# Side-chain variants of a minibinder against shikimate kinase

The binder covers a largely helical surface of shikimate kinase from Eubacteriales, where nonpolar patches lie among charged side chains and short loops. It is an 84-residue minibinder with three helices. All structures and effects on binding described here are computed predictions, not measurements.

Target sequence: MTKNCPIILCGFTSSGKTTIGKLLSERLGLPFYDTDQMLIEHYQMTIPEIFAKGGETLFRDYEHEIARRVCTLGPSVVSTGGGMLTFDRNGEILAQNGMIFYIDRPFEDCYANLAQHPERPLFKNHTKKEVQDMYLIRRDLYRKYAKFDIKNTGTAGEAAEKICDLLK

Starting binder: GLSEDEYDALYEEIEYESFVRRIGRNLAKYLLALENGEEPDPADRDAVRAFLKLLAESLAEGEPTRFFQKILEYLAEYIARARQ

Computed backbone of the complex, before any changes:
């Protein structure tokens, strides 16, 4: 079993992966990490600042370094940024060194949460159908390296319980 | 530091544009591999399959969204650049 490795959560924006991850961390008594926060703290730059400095290439290299650091964590719960597990180089090492759970929240629920914040560019600058197009492609990418697909159609506590049951 | 809303707003737009550009590049790499008689990278093949499935569904409902149009623009740009 992989009890001595990171428990890694991925999913689309508003999928609940961070909330579920924090509950899981509390239930298992394990430290919690957010890879976007790890990146910001490690490089002492915001993500927009990184893009302004070196564009996508720099951000993706920094993101890969954070994925490598996740691989060296002991027992922990890790919520990944939306892009991390859409790249094979990250997926390959994370799958070898941790256990990946895809938090599968239906698009309508993700979009409903997004719509409550109309100033967000993903809502403001794009139609619902355009956001759905992105969601569906990313879902296929997340599923490639995930060991389990966790339906999040109820409470975050219910999703965390499903994960706990699978870790036995 | 910055509020979570300020981070989310900037990050989401950057991620959306980056994702669209990446899919276009993956499609271009797939097509170029086939032209050269090479086996495409599995990641590029997966991206093509997902893209074509969703595009076909979108066309059955009407005109393709700007999401798909932008991907095709980047695809054309990458192929044109590769053929110089």

Each step mutates the template, meaning the best design up to that point. Mutations are always in the binder, and target residues are identified as such.

## Nonpolar contacts of helices 1 and 2

In step 1, I14→Y leaves the predicted interaction essentially unaffected. The isoleucine rests against target F51, and the tyrosine reaches target I47 as well. However, the pose shifts and binder E13 loses its hydrogen bond to target H126, which may offset the added packing. The starting design remains the template.

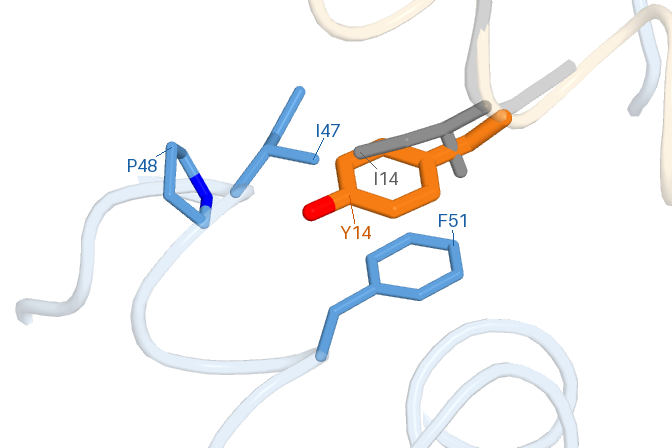
I14→Y beside target I47, P48 and F51, with the old side chain in gray, the new one in orange and target residues in blue. Each close-up shows one of several predicted models, with close polar atoms joined by dashes; the description keeps to bonds found in a majority of the models.

In step 2, the binder bearing L54→V is predicted to outperform the template by a wide margin. Both side chains contact target L136 and I137. Elsewhere, binder S18 gains contact with target F51 and binder R25 forms a salt bridge with target E56, although binder D46 comes near the similarly charged target D88. The shorter valine may let the binder settle more closely while preserving the nonpolar contact. This variant becomes the template.

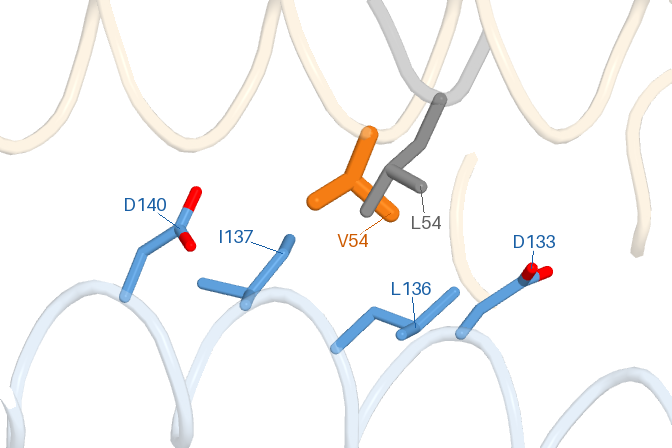
L54→V with target D133, L136, I137 and D140.

## Helix 3 and the edge of helix 1

In step 3, E13→M/R66→Y is computed to be worse than the template and is dropped. Position 13 touches target P121 with either side chain, and Y66 makes a backbone hydrogen bond to target E130, which R66 only grazes. Binder S58, however, loses its hydrogen bonds to target K129 and D133. That loss may explain the decline, but it cannot be assigned to either mutation alone.

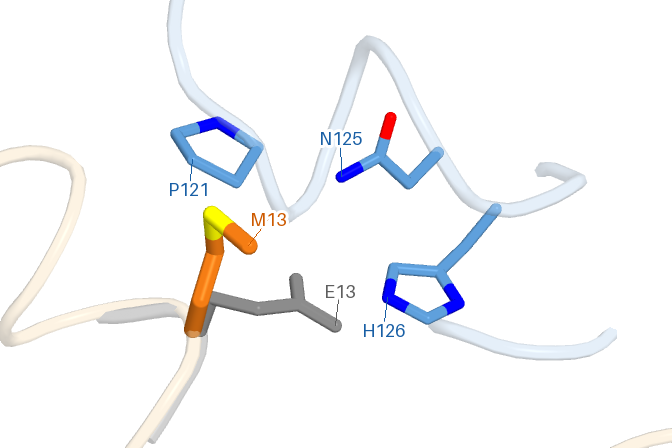
E13→M with target P121, N125 and H126.

In step 4, F68→V gives higher predicted affinity than the template. The phenylalanine lies against target D133, whereas the valine scarcely reaches it. Binder A50 now meets target I137 and D140, although binder S58 loses its hydrogen bonds and binder D41 approaches the acidic target D88. Removing a bulky ring beside a carboxylate may allow helix 2 to seat better. V68 is carried forward with V54.

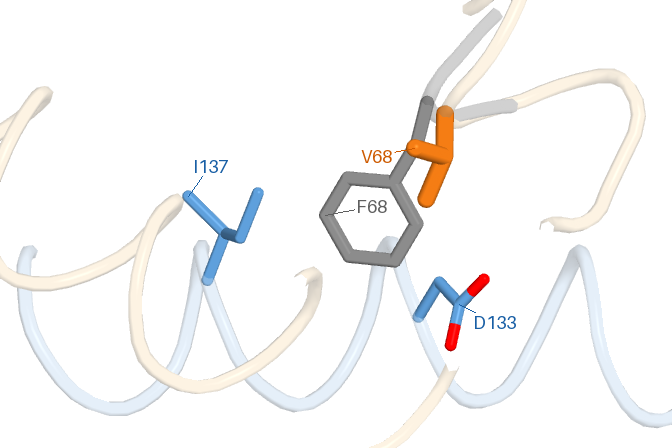
F68→V with target D133 and I137.

With D5→I/R66→K in step 5, the binder is expected to rank alongside the template, which is retained. Position 5 has no persistent target contact in either form. K66 keeps the hydrogen bond to target E130, as is reasonable for a bond made through the backbone. The salt bridge from binder R25 to target E56 disappears without evident cost.

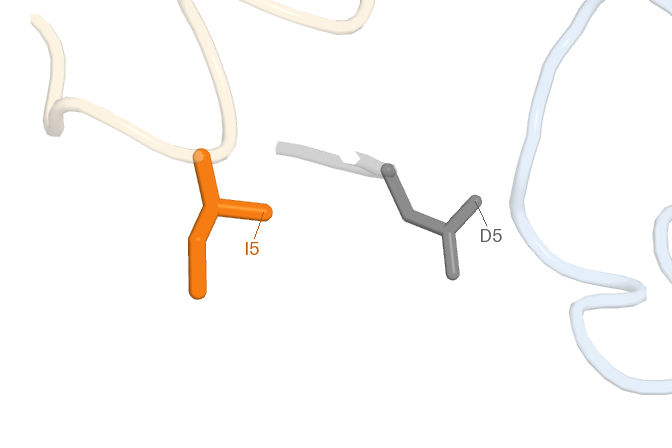
D5→I, with the old binder overlaid on the new pose and no target residue near enough to draw.

## The target I137 patch and the binder's amino terminus

In step 6, the modelled interaction suffers greatly from F51→R, and the mutation is discarded. The arginine still contacts target I137, as binder I23 now does too. Binder I14 loses contact with target P48 and the binder R25 salt bridge breaks, although binder D41 is no longer near target D88. A plausible cause is the cost of placing a charge against a nonpolar patch previously covered by an aromatic ring.

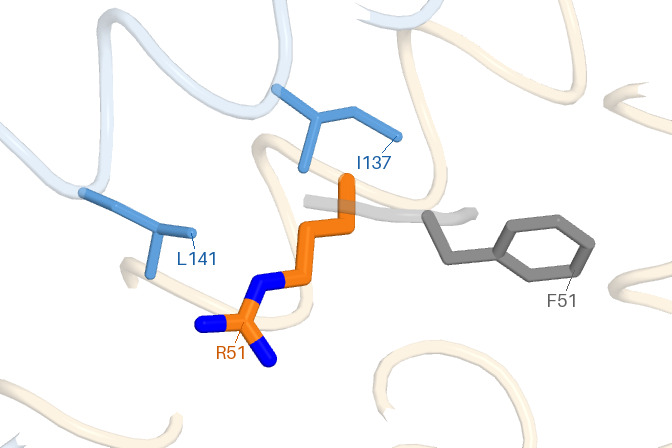
Binder F51→R with target I137 and L141.

In step 7, the binder bearing D8→S is predicted to perform like the template, so D8 stays. Neither side chain holds a lasting contact with the target. Binder Y7 gains contact with target I40 and binder R25 loses its salt bridge, with no apparent net effect.

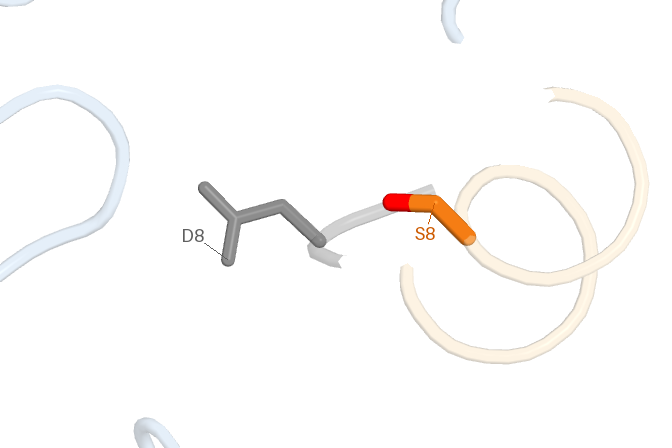
D8→S, with the old binder superposed on the new pose and no target residue within drawing range.

In step 8, L2→F is computed to be equivalent to the template and is not adopted. This loop position makes no consistent target contact as either leucine or phenylalanine. Binder Y11 loses its hydrogen bond and packing with target D36, which suggests that this contact is dispensable.

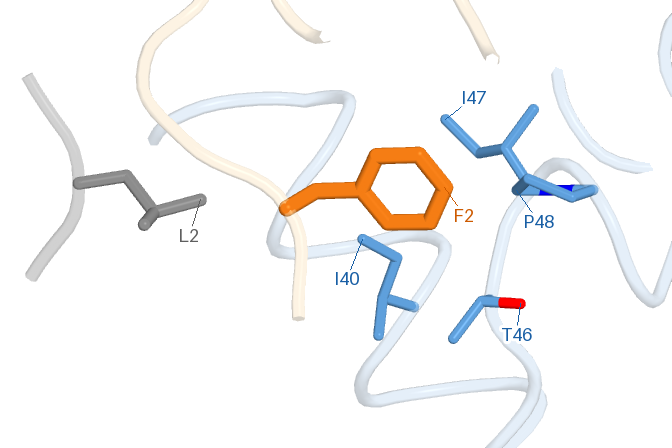
L2→F with target I40, T46, I47 and P48, the old binder overlaid on the new pose.

In step 9, F67→M lowers predicted affinity relative to the template. The phenylalanine spans target E130, D133, M134 and I137. The methionine adds a backbone hydrogen bond to target E130 but no longer reaches target I137. Binder Y16, F19 and F51 also lose contact with target L122, L141 and I137, respectively. The rigid ring may support the surrounding packing better than a flexible chain does, and F67 is kept.

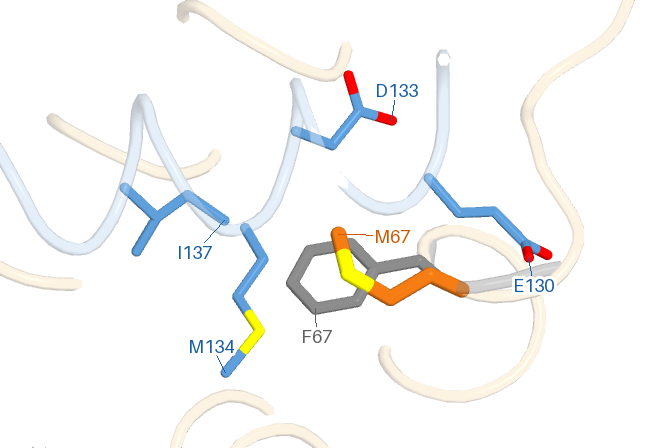
F67→M with target E130, D133, M134 and I137.

## Polar contacts and the face of helix 2

With E15→Y/T65→Y in step 10, the binder is expected to rank far below the template. At position 15, salt bridges to target R60 and R138 give way to a hydrogen bond with target D36 and packing against target F59. T65 contacts target K129 and E130 and hydrogen-bonds to target D133, whereas Y65 makes no stable contact. Binder F19, F51 and R66 also lose contacts. Either mutation could contribute to the large decline, and both are dropped.

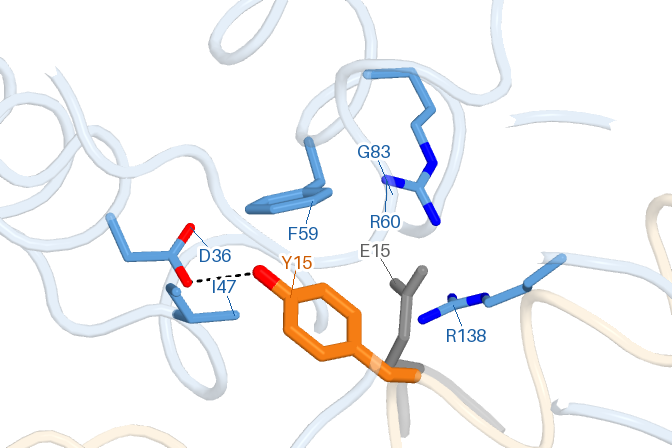
E15→Y with target D36, F59, R60 and R138.

In step 11, the predicted interaction suffers from D46→E, so the template stands. Both acids form a salt bridge with target K144 and lie near target D88. Binder R25 loses its salt bridge, but that also happens in steps with neutral outcomes. The contacts therefore do not explain why the longer side chain does worse.

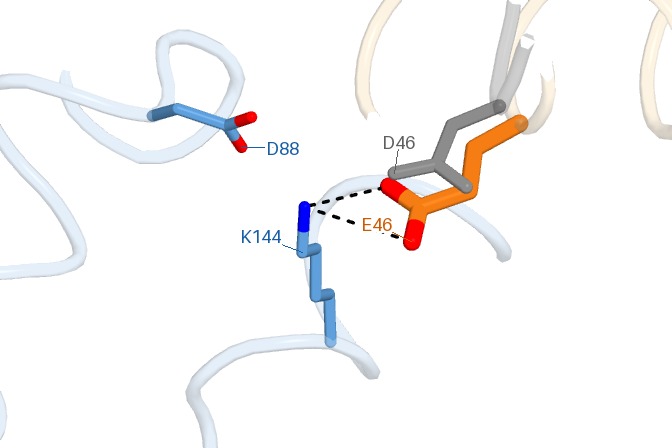
D46→E with target D88 and K144.

In step 12, the binder bearing A9→Y/V54→N is predicted to underperform the template and is set aside. Y9 reaches target E119, R120 and P121, where the alanine has no regular contact. N54 stays against target L136 and I137 but loses target D133, and binder A50 and F51 both part from target I137. A polar amide probably suits this nonpolar patch less well than valine, although the two mutations are not separated.

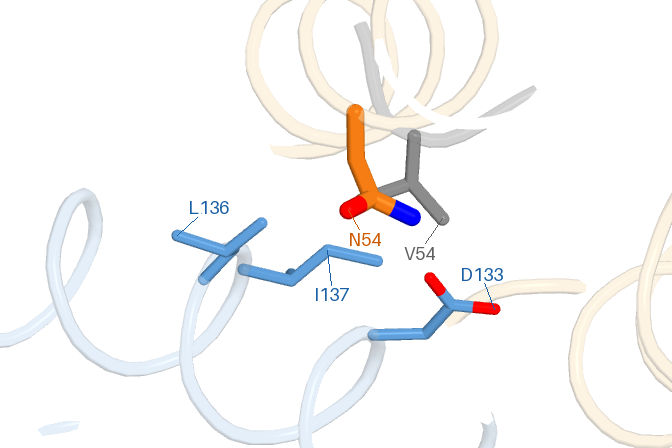
V54→N with target D133, L136 and I137.

In step 13, R22→Q/S58→N is computed to be better than the template. Q22 preserves the arginine's hydrogen bonds to target T86, including the one to its backbone, and its contact with target F87. N58 hydrogen-bonds to target D133, whereas S58 has no steady partner in this template.

Elsewhere, binder R21 pairs with target E56, and binder I23 replaces binder F51 against target I137. Binder E15 exchanges its salt bridge with target R60 for a hydrogen bond to the backbone of target G83. The longer reach of asparagine may help, but the gain belongs to the pair, and both mutations enter the template.

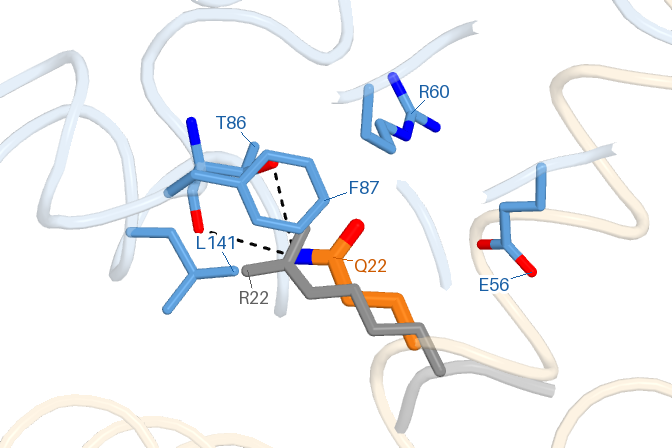
R22→Q with target E56, R60, T86, F87 and L141.

## The middle of helix 1

In step 14, E13→G gives predicted affinity similar to that of the template and is not kept. The glutamate lies against target P121, which the glycine only brushes, and binder Y7 loses contact with target P48. The side chain at position 13 appears to contribute little.

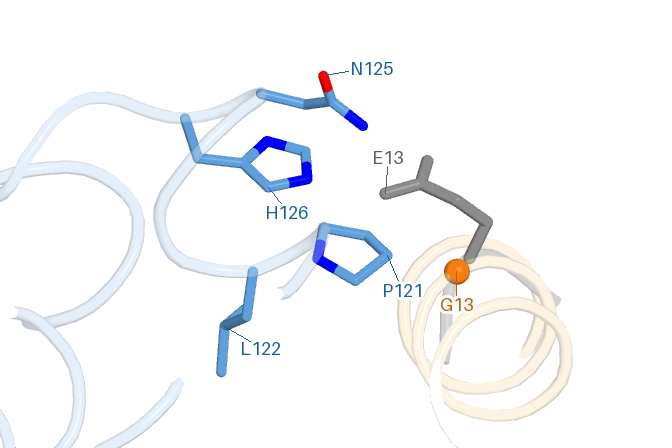
E13→G with target P121, L122, N125 and H126.

With I14→Y, tried again in step 15, the binder is expected to rank level with the current template. Both side chains contact target P48 and F51, and binder E15 regains its salt bridge with target R60. The larger ring seems to offer no net advantage on this patch, and I14 remains.

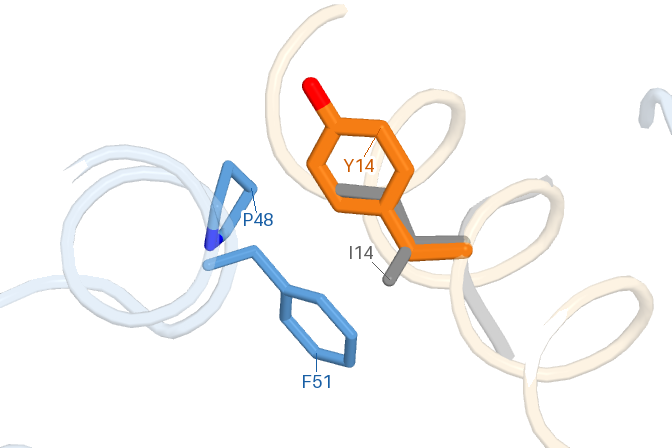
I14→Y with target P48 and F51.

In step 16, Y11→R leaves the modelled interaction about the same, and the template is unchanged. The arginine keeps the tyrosine's packing against target D36, I47 and P48, and replaces the hydrogen bond to target D36 with a salt bridge. Binder E15 meanwhile loses its links to target G83 and R138, so gains and losses may balance.

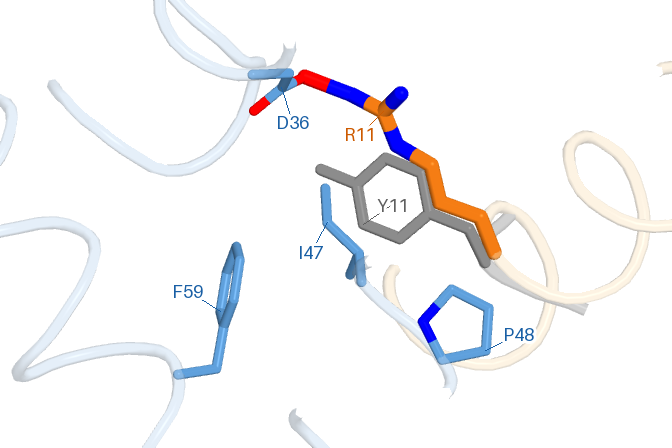
Y11→R with target D36, I47, P48 and F59.

In step 17, the binder bearing E15→M is predicted to perform like the template and does not replace it. The methionine gives up the hydrogen bond to target G83 and the salt bridge to target R138, and rests against target F51 and F59 instead. Nonpolar packing apparently compensates. Loss of this charge alone is thus unlikely to explain step 10, though the templates differ.

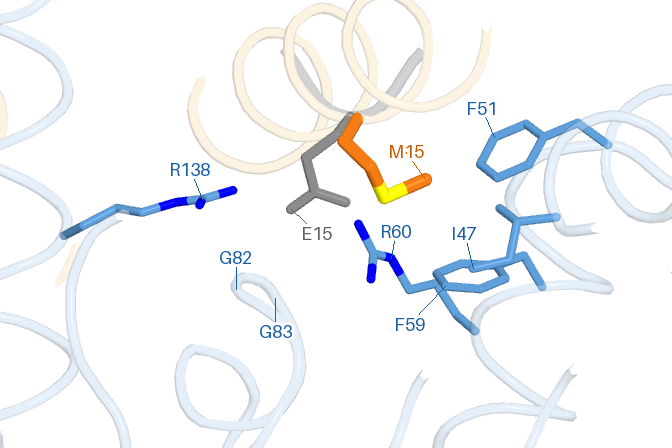
E15→M with target F51, F59, R60, G83 and R138.

## The whole interface

The best design is the template from step 13, which carries R22→Q/L54→V/S58→N/F68→V. It is predicted to bind far better than the starting design, and its interface is modelled with confidence.

Final binder: GLSEDEYDALYEEIEYESFVRQIGRNLAKYLLALENGEEPDPADRDAVRAFLKVLAENLAEGEPTRFVQKILEYLAEYIARARQ

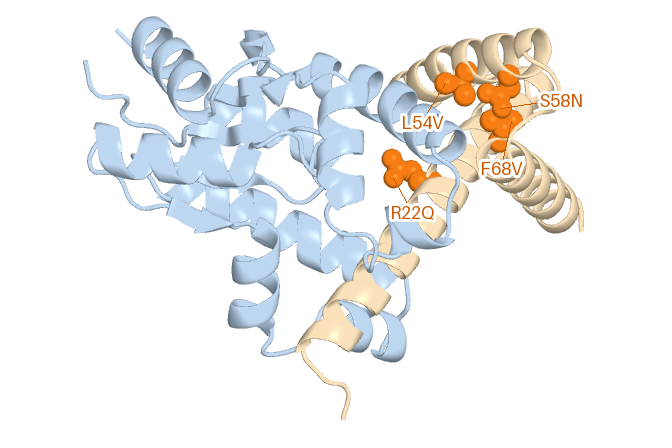
The final complex, with the target in pale blue, the binder in pale orange and side chains that differ from the start as orange spheres.

The predictions favor a binder that covers target M134, L136, I137 and L141 with nonpolar side chains of suitable size. Valine is preferred to leucine at binder position 54 and to phenylalanine at 68, while phenylalanine is preferred at 51 and 67. Binder Y16 and F19 also lie on this patch, although neither is varied.

Around the patch, the favored design places binder D46 at target K144, binder Q22 at target T86, and binder N58 and T65 at target D133. The two amides are supported only as a pair. Binder positions 11, 13, 14 and 15 each tolerate a different kind of side chain, and the mutations at 2, 5 and 8 bring no predicted gain.

The predictions disfavor arginine at binder position 51, methionine at 67 and the longer acid at 46. They also disfavor E13→M/R66→Y, A9→Y/V54→N and especially E15→Y/T65→Y, each judged as a pair.